# Designing a nanobody against an Anoxybacillus DUF3990 protein

The target is a DUF3990 domain-containing protein from Anoxybacillus: MLNCFKKSFHGTIDVYAYSILENIDIKKGRHFTDFGQGFYVTSSYDQAKEWAMKKYRDHLNSISETKPAIVQLWLDIEALSRYVKSALIFERPDDKWSEFIYNCRKYGRKNVMYHSHDFVCGPLADGKIVPLMNKVERNEISLLEFKRHILPRGNIVNQLSLHTEEALAYVLHKEVHIIETFKISS

The starting nanobody, numbered sequentially like the target, is: QVQLVETGGGLVQAGGSLRLSCAASGSTVSRYAMGWFRQAPGKEREFVATILPPGGSTYYADSVKGRFTISRDNGKNMVYLQMHSLKPEDTAIYYCAAGGGGNIFRASGYKYWGQGTQVTVSS

Co-folded model of the target and the binder:
């Protein structure tokens, strides 16, 4: 699982992509995320493109001219895996994975980290997380039902979150690729 | 916030040896990719060597492989560059750097920098 992240992708917009190229700042990440505040990558170019397109659409009204962008990263995965103090790897979207995501999101609403791992690797959650968590808190669905609703609905895509400077030290190289936006003909 | 101070530079004859030291404060060297860069007059800073967090890989510029060794002492919070078989072409200001998520082979991949120490190799 982890070796597929040797070449990794982060989807964003061009303004943030160039900032990331100079320096990754974990503190700029949101706490309300699947694994908490960190720098997130995927081994799937298509998934990173979806992240980039979503960020682009979300910022259309806030930033006057932006383009979706991919940051491609090269990681020393063997060294990362061997030498960081603490890591968590979810091989599949099981109950432990689902519960971990629930807790990371719950604590993330308070801007608090649920854990202190250097990195976390596992499946990308699916579904509308905020409404689902609200329903659990209101006792409209059980935690078990929440876990079922966040399961990937298609092919499993994995993500790797880097949470510490120690983990970031294993990013060897980065490049920025701009996704051109244009009208589709025919 | 990390502060880095290099020592150990000086004048040495070709074929000689020097050991550069980099003392870190404000955080531990074990948290960062730690690198040595050098800058000769009129040139850009060039990559010399880097060591990844504890027990991690080391990387060297081709021009110094076999002659230079980077190492780290986490207990003393120090990084070293042991230089052997020095050549006049090694003359430069040597900088210690600490990186976080950048290109470890490029100066732009490093966030914190020392002020540098002069190494001069005479024939």
């Amino acid at each position: 699982m982890l070796n597929c992240f040797k070449k990794s992708f982060h989807g964003t917009i061009d303004v943030y992509a160039y900032s990331i190229l100079e320096n990754i700042d974990i503190k700029k990440g949101r706490h309300f995320t699947d694994f908490g505040q960190g720098f997130y990558v995927t081994s799937s170019y298509d998934q990173a493109k979806e992240w980039a397109m979503k960020k682009y659409r979300d910022h259309l009204n806030s930033i006057s001219e932006t383009k979706p962008a991919i940051v491609q990263l090269w990681l020393d995965i063997e060294a990362l895996s061997r030498y960081v103090k603490s890591a968590l790897i979810f091989e599949r979207p099981d109950d432990k994975w689902s519960e971990f995501i629930y807790n990371c999101r719950k604590y993330g609403r308070k801007n608090v980290m649920y854990h202190s791992h250097d990195f976390v690797c596992g499946p990308l959650a699916d579904g509308k997380i905020v409404p689902l968590m609200n329903k659990v808190e209101r006792n409209e669905i059980s935690l078990l039902e929440f876990k079922r609703h966040i399961l990937p609905r298609g092919n499993i895509v994995n993500q790797l979150s880097l949470h510490t400077e120690e983990a970031l030290a294993y990013v060897l190289h980065k490049e920025v690729h701009i996704i051109e936006t244009f009208k589709i003909s025919s | 916030q990390v502060q880095l101070v290099e020592t150990g530079g000086g004048l040495v004859q070709a074929g000689g040896s020097l050991r550069l030291s980099c003392a870190a404060s404000g955080s531990t060297v074990s948290r960062y990719a730690m690198g040595w860069f050098r800058q000769a007059p009129g040139k850009e800073r060039e990559f010399v060597a880097t060591i990844l967090p504890p027990g991690g890989s080391t990387y060297y510029a081709d021009s110094v492989k076999g002659r230079f060794t980077i190492s780290r002492d986490n207990g003393k919070n120090m990084v070293y560059l042991q230089m052997h078989s020095l050549k006049p072409e090694d003359t430069a200001i040597y900088y210690c750097a600490a990186g976080g998520g950048g290109n470890i082979f490029r100066a732009s991949g490093y966030k914190y920098w020392g002020q540098g120490t002069q190494v001069t190799v005479s024939s």

Every structure and effect described here comes from computational prediction rather than measurement.

1. Is the nanobody with Arg31→His + Gly56→Ala + Gly101→Lys predicted to outperform the starting design, our first baseline? Yes, and it becomes the baseline. His31 stays against the target's Glu166 without arginine's salt bridge, and Ala56 rests on the target's Tyr83, which glycine only grazed. Lys101 trades backbone hydrogen bonds to the target's Leu168 and Lys174 for contact with Asn23. The binder's Phe105 also settles against the target, while Asn103 loses a hydrogen bond. No single replacement can take the credit yet.

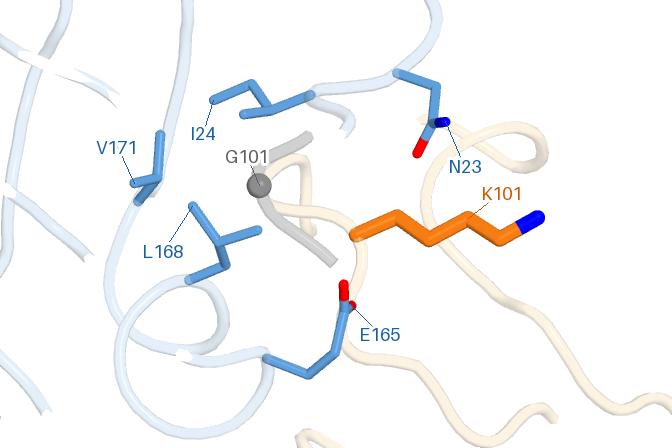
Gly101→Lys near the target's Asn23, Ile24 and Glu165, with the old side chain gray, the new one orange and target residues blue. These views use one predicted model apiece and draw its polar contacts as dashes; the discussion ignores those that don't recur across predictions.

2. How does Ser57→Lys fare against the baseline? It is predicted to fare far worse. Ser57, in CDR2, hydrogen-bonds to the target's Asp76, whereas the variant finds no reliable binding position. Lysine's charge complements aspartate, but its length probably does not suit this spot.

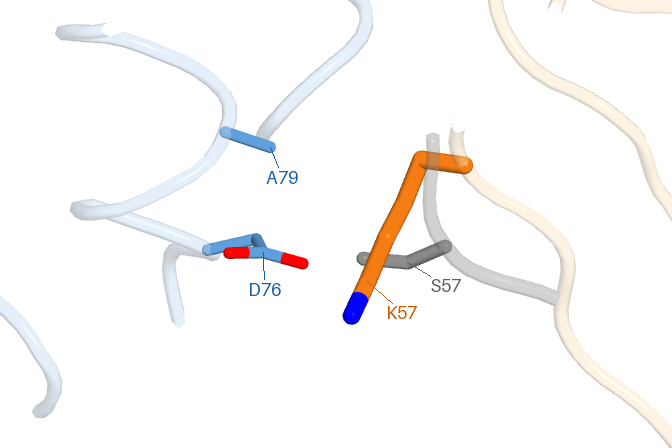
Ser57→Lys with the target's Asp76 and Ala79.

3. Does Pro53→Asp raise, lower or preserve predicted binding? It lowers it sharply. Pro53 lies against the target's Ala169 and Tyr170, with a backbone hydrogen bond to the latter. Aspartate leaves the placement uncertain, perhaps because proline's ring both shapes CDR2 and fits that surface.

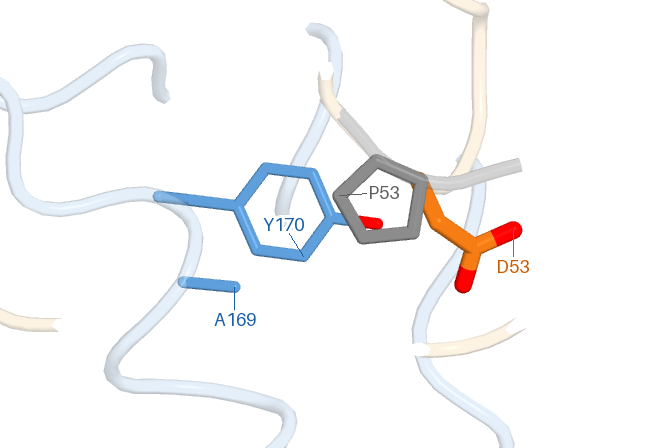
Pro53→Asp overlaid on the earlier pose, with the target's Ala169 and Tyr170.

4. Is Ala56→Lys expected to outperform the baseline? No, it falls far short. Alanine's methyl group sits against the target's Tyr83, and with lysine no dependable complex emerges. A long, charged side chain may be too much for this contact.

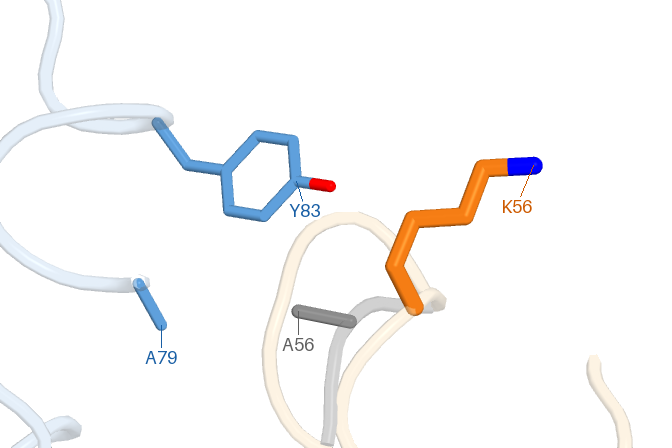
Ala56→Lys with the target's Ala79 and Tyr83.

5. How does the reversal Lys101→Gly fare? Far worse, in the prediction. Lys101, in CDR3, leans on the target's Asn23, and without it the pose becomes unreliable. The starting design managed with glycine, so lysine appears important at least alongside His31 and Ala56.

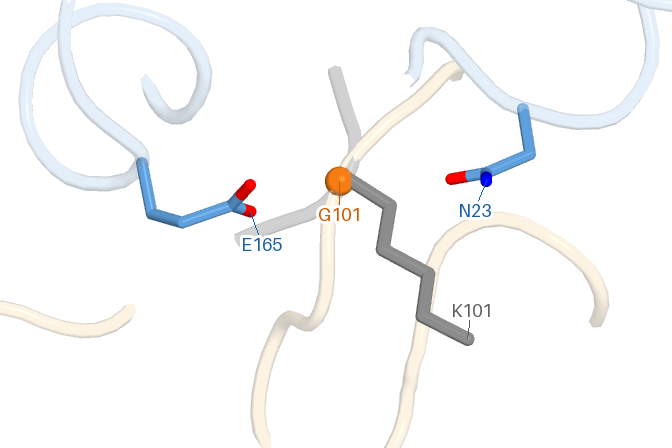
Lys101→Gly overlaid on the earlier pose, with the target's Asn23 and Glu165.

6. What does His31→Tyr + Ala33→Lys + Ser108→Asp do to predicted binding? It lowers it greatly, leaving no trustworthy pose. In the baseline, His31 meets the target's Glu166, Ala33 brushes Ala169, and Ser108 hydrogen-bonds to the backbone of Glu22. Added bulk or an acid near glutamate could be responsible, but the effects cannot be separated.

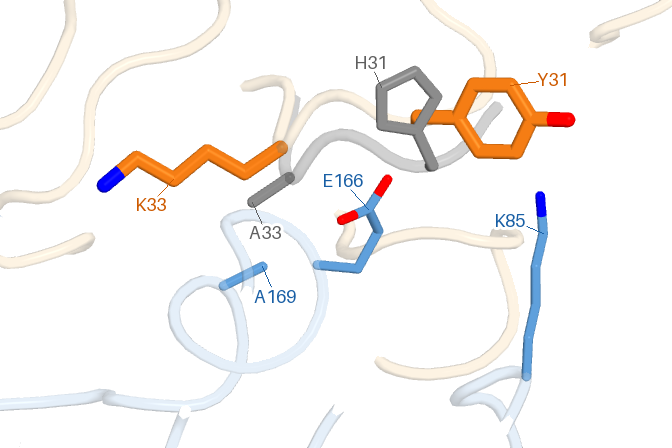
His31→Tyr and Ala33→Lys with the target's Lys85, Glu166 and Ala169.

7. Is Leu52→Val + Pro53→Ile + Tyr59→Lys predicted to beat the baseline? No, it does far worse and cannot be placed with confidence. The original CDR2 residues together cover the target's Asp76, Ala169, Tyr170 and Leu172, with Tyr59 hydrogen-bonding to Asp76. Reshaping so much of a largely nonpolar contact probably spoils the fit.

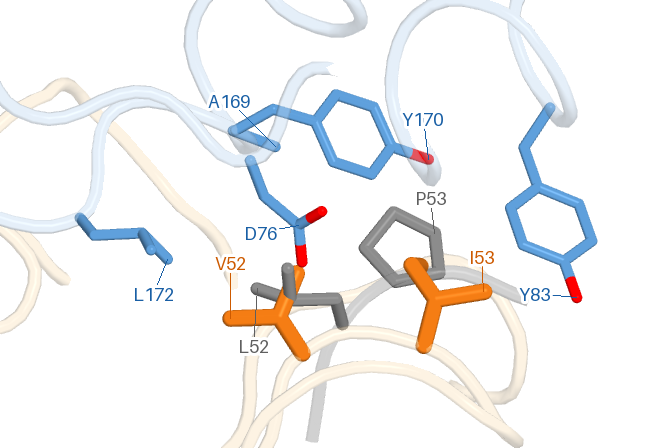
Leu52→Val and Pro53→Ile with the target's Asp76, Tyr83, Ala169, Tyr170 and Leu172.

8. How does Gly100→Asp compare with the baseline? It is predicted to fare worse. Gly100 only skims the target's Glu165 and Leu168, while aspartate forms a salt bridge with the target's Arg82 in a different pose. Repulsion from Glu165 may prompt the move, and a new salt bridge need not mean a better interface.

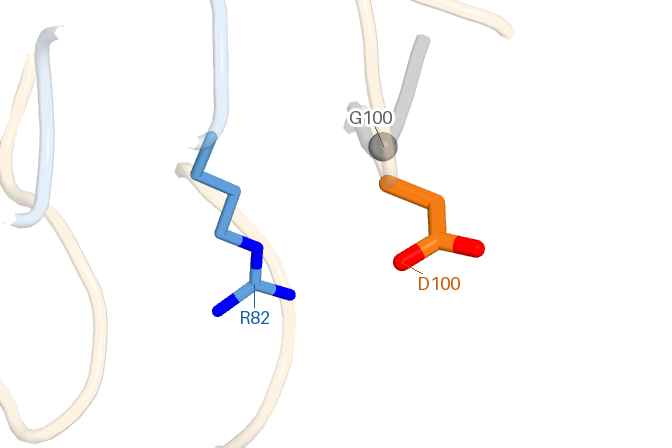
Gly100→Asp with the target's Arg82, the old binder overlaid on the new pose.

9. Does Phe105→Tyr raise, lower or preserve predicted binding? It raises it, and Tyr105 joins the baseline. Both rings lie against the target's Leu172 and His173. The added hydroxyl makes no evident hydrogen bond to the target, so the contacts leave the gain unexplained.

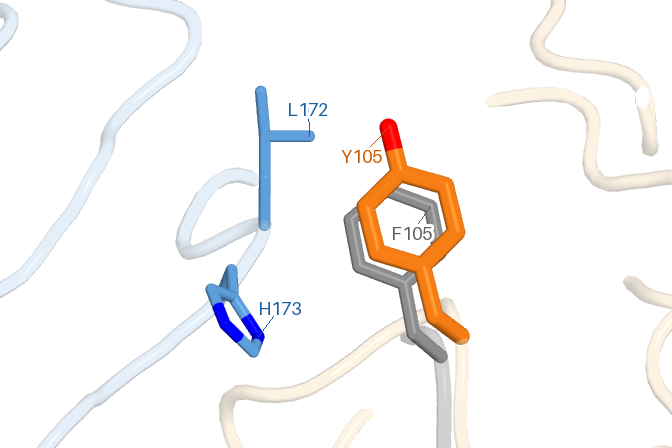
Phe105→Tyr with the target's Leu172 and His173.

10. Is Pro54→Ser + Gly100→Ser + Lys101→Ala expected to outperform the baseline? No, it underperforms badly. Ser54 keeps proline's contact with the target's Tyr83, and Ser100 grazes the target's Ala169. Ala101 gives up light contact with the target's Asn23 and Ile24. Backbone hydrogen bonds to the target's Tyr170 and Lys174 shift from binder positions 53 and 102 to 54 and 101, and His31 leaves the target's Glu166. Losing the lysine is a plausible cause, though unproven here.

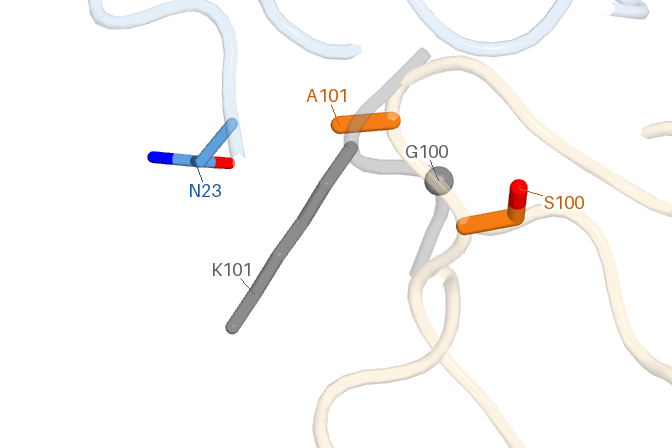
Lys101→Ala and Gly100→Ser with the target's Asn23.

11. How does Pro53→Leu fare? The prediction is far worse, with no settled pose. Leucine is nonpolar like proline, yet cannot stand in for it against the target's Ala169 and Tyr170. This suggests that shape or backbone constraint matters beyond hydrophobicity.

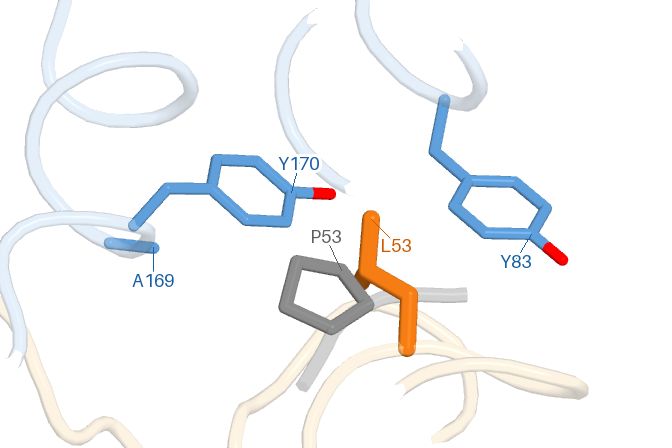
Pro53→Leu with the target's Tyr83, Ala169 and Tyr170.

12. What does Gly100→Ser alone do to predicted binding? It raises it, and Ser100 is carried forward. Glycine had no steady contact, and serine just reaches the target's Val171. Contact with the target's Leu172 passes from Tyr105 to Leu52, while Gly102 loses its backbone hydrogen bond to the target's Lys174. Serine may help by steadying CDR3. The loss in trial 10 therefore probably involves the other replacements.

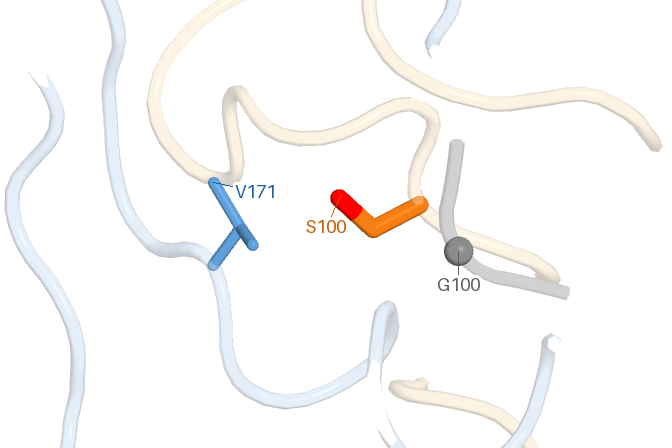
Gly100→Ser with the target's Val171.

13. Is Lys101→Ser predicted to beat the baseline? No, it falls far behind. Lysine lies against the target's Asn23, and its backbone hydrogen-bonds to the target's Lys174. Serine hydrogen-bonds to Asn23 instead, and Tyr105 regains the target's Leu172, but these do not compensate. Along with glycine and alanine, this points to a need for lysine's reach or charge.

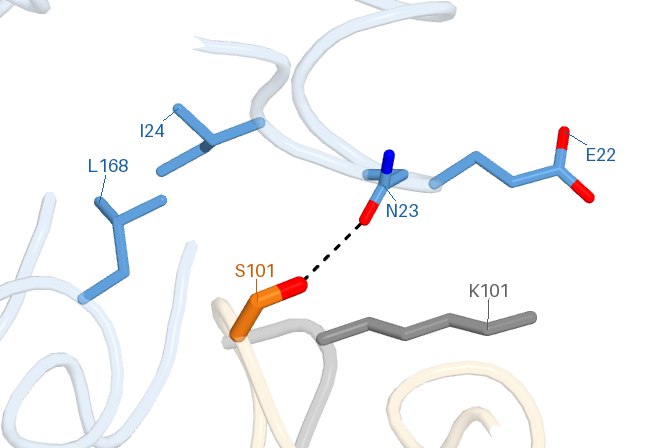
Lys101→Ser with the target's Glu22, Asn23, Ile24 and Leu168.

14. How does Ser57→Ile fare against the baseline? It is expected to fare far worse. Serine's hydrogen bond to the target's Asp76 gives way to glancing contacts with Asp76, Ala79 and Tyr83, and the binder's Leu52 slips off the target's Leu172. As with lysine, the site seems to prefer a small hydrogen-bond donor.

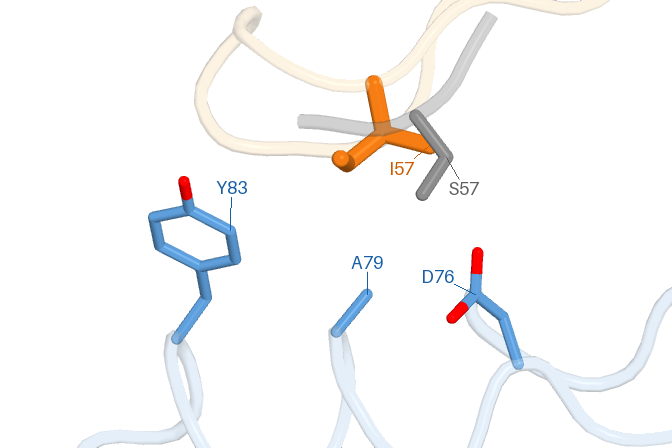
Ser57→Ile with the target's Asp76, Ala79 and Tyr83.

15. Does Leu52→Ile + Tyr59→Phe + Asn103→Asp raise, lower or preserve predicted binding? It lowers it steeply. Ile52 keeps only the target's Tyr170, and Phe59 stays on the target's Leu172 but has no hydroxyl for Asp76. Ser57 loses Asp76 too, and Ala56 leaves the target's Tyr83. Asp103 gives up asparagine's hydrogen bond to the target's His173 while gaining others to the backbone of Val171 and Lys174. New CDR3 contacts apparently cannot offset a loosened CDR2.

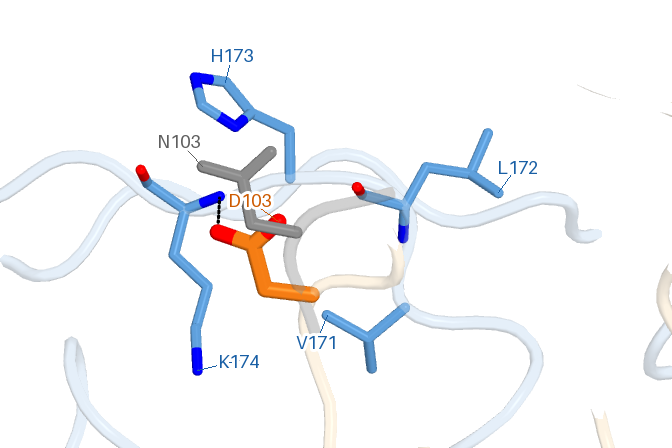
Asn103→Asp with the target's Val171, Leu172, His173 and Lys174.

16. Is Pro54→Arg + Ser57→Asn + Tyr59→Arg expected to outperform the baseline? No, it does far worse, with no credible docking position. Pro54 had rested on the target's Tyr83, and Ser57 and Tyr59 had hydrogen-bonded to the target's Asp76. The newcomers can all donate hydrogen bonds, but probably lack the required geometry.

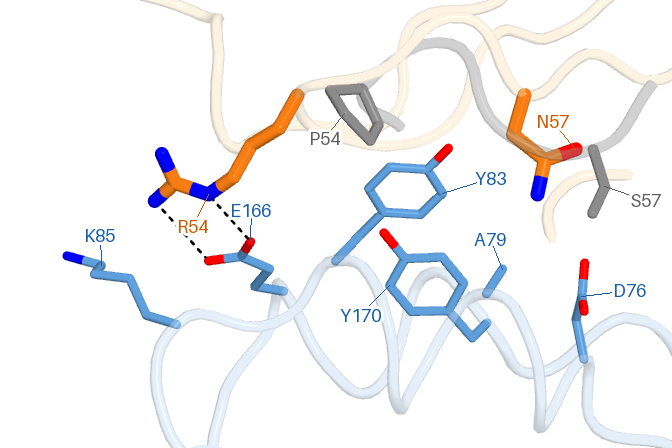
Pro54→Arg and Ser57→Asn with the target's Asp76, Ala79, Tyr83, Lys85, Glu166 and Tyr170.

17. How does Leu52→Gln fare? Far worse, according to the prediction. Leucine nestles among the target's Asp76, Tyr170 and Leu172, whereas glutamine offers only a hydrogen bond to the backbone of Ala169. The site likely needs a nonpolar side chain, and the valine and isoleucine variants hint that leucine's shape matters too.

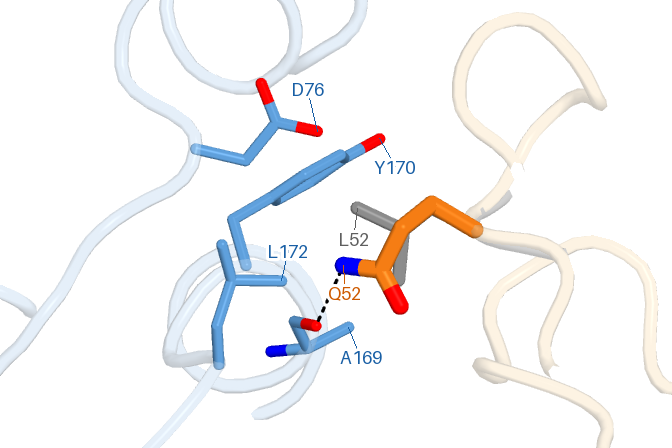
Leu52→Gln with the target's Asp76, Ala169, Tyr170 and Leu172.

18. What does Pro53→Ile alone do to predicted binding? It lowers it drastically. Proline's contacts with the target's Ala169 and Tyr170 give way to an uncertain pose, as with aspartate and leucine. The simplest inference is that the loop needs proline's ring.

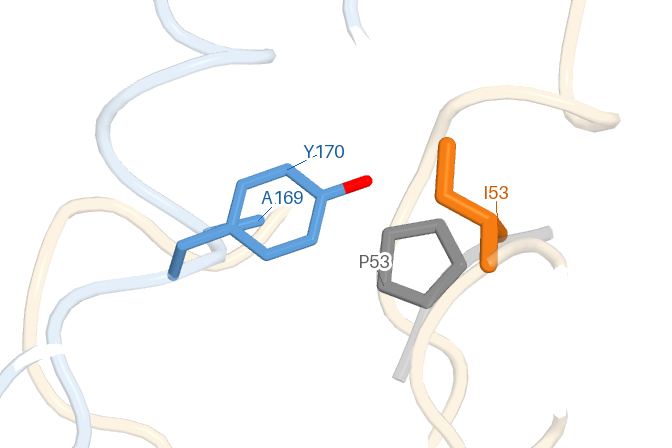
Pro53→Ile with the target's Ala169 and Tyr170.

The best design comes from trial 12 and carries Arg31→His + Gly56→Ala + Gly100→Ser + Gly101→Lys + Phe105→Tyr. It is predicted to bind far better than the start, with a confidently modelled interface: QVQLVETGGGLVQAGGSLRLSCAASGSTVSHYAMGWFRQAPGKEREFVATILPPGASTYYADSVKGRFTISRDNGKNMVYLQMHSLKPEDTAIYYCAAGSKGNIYRASGYKYWGQGTQVTVSS

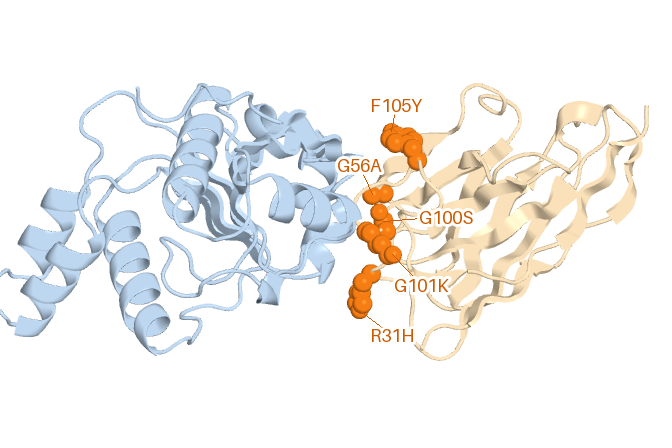
The final complex, with the target pale blue, the binder pale orange and side chains that differ from the start as orange spheres.

The predictions favor a closely fitted CDR2. Nonpolar Leu52 and rigid Pro53 cover the target's Ala169, Tyr170 and Leu172, while compact Pro54 and Ala56 meet the target's Tyr83. The hydroxyls of Ser57 and Tyr59 hydrogen-bond to the target's Asp76.

In CDR3, they favor small, neutral Ser100, long Lys101 against the target's Asn23, and aromatic Tyr105 on the target's His173. The binder's Gly102 and Ile104 pair backbone to backbone with the target's His173 and Leu172, with Asn103 also hydrogen-bonding to His173. His31 contacts the target's Glu166 and Lys111 forms a salt bridge with the target's Glu165, though neither is tested alone.

The predictions argue against replacing Pro53, putting a polar residue at 52, adding bulk at 56 or 57, placing an acid at 100, or shortening Lys101. On this target, a new hydrogen bond or salt bridge is not expected to make up for a disturbed fit.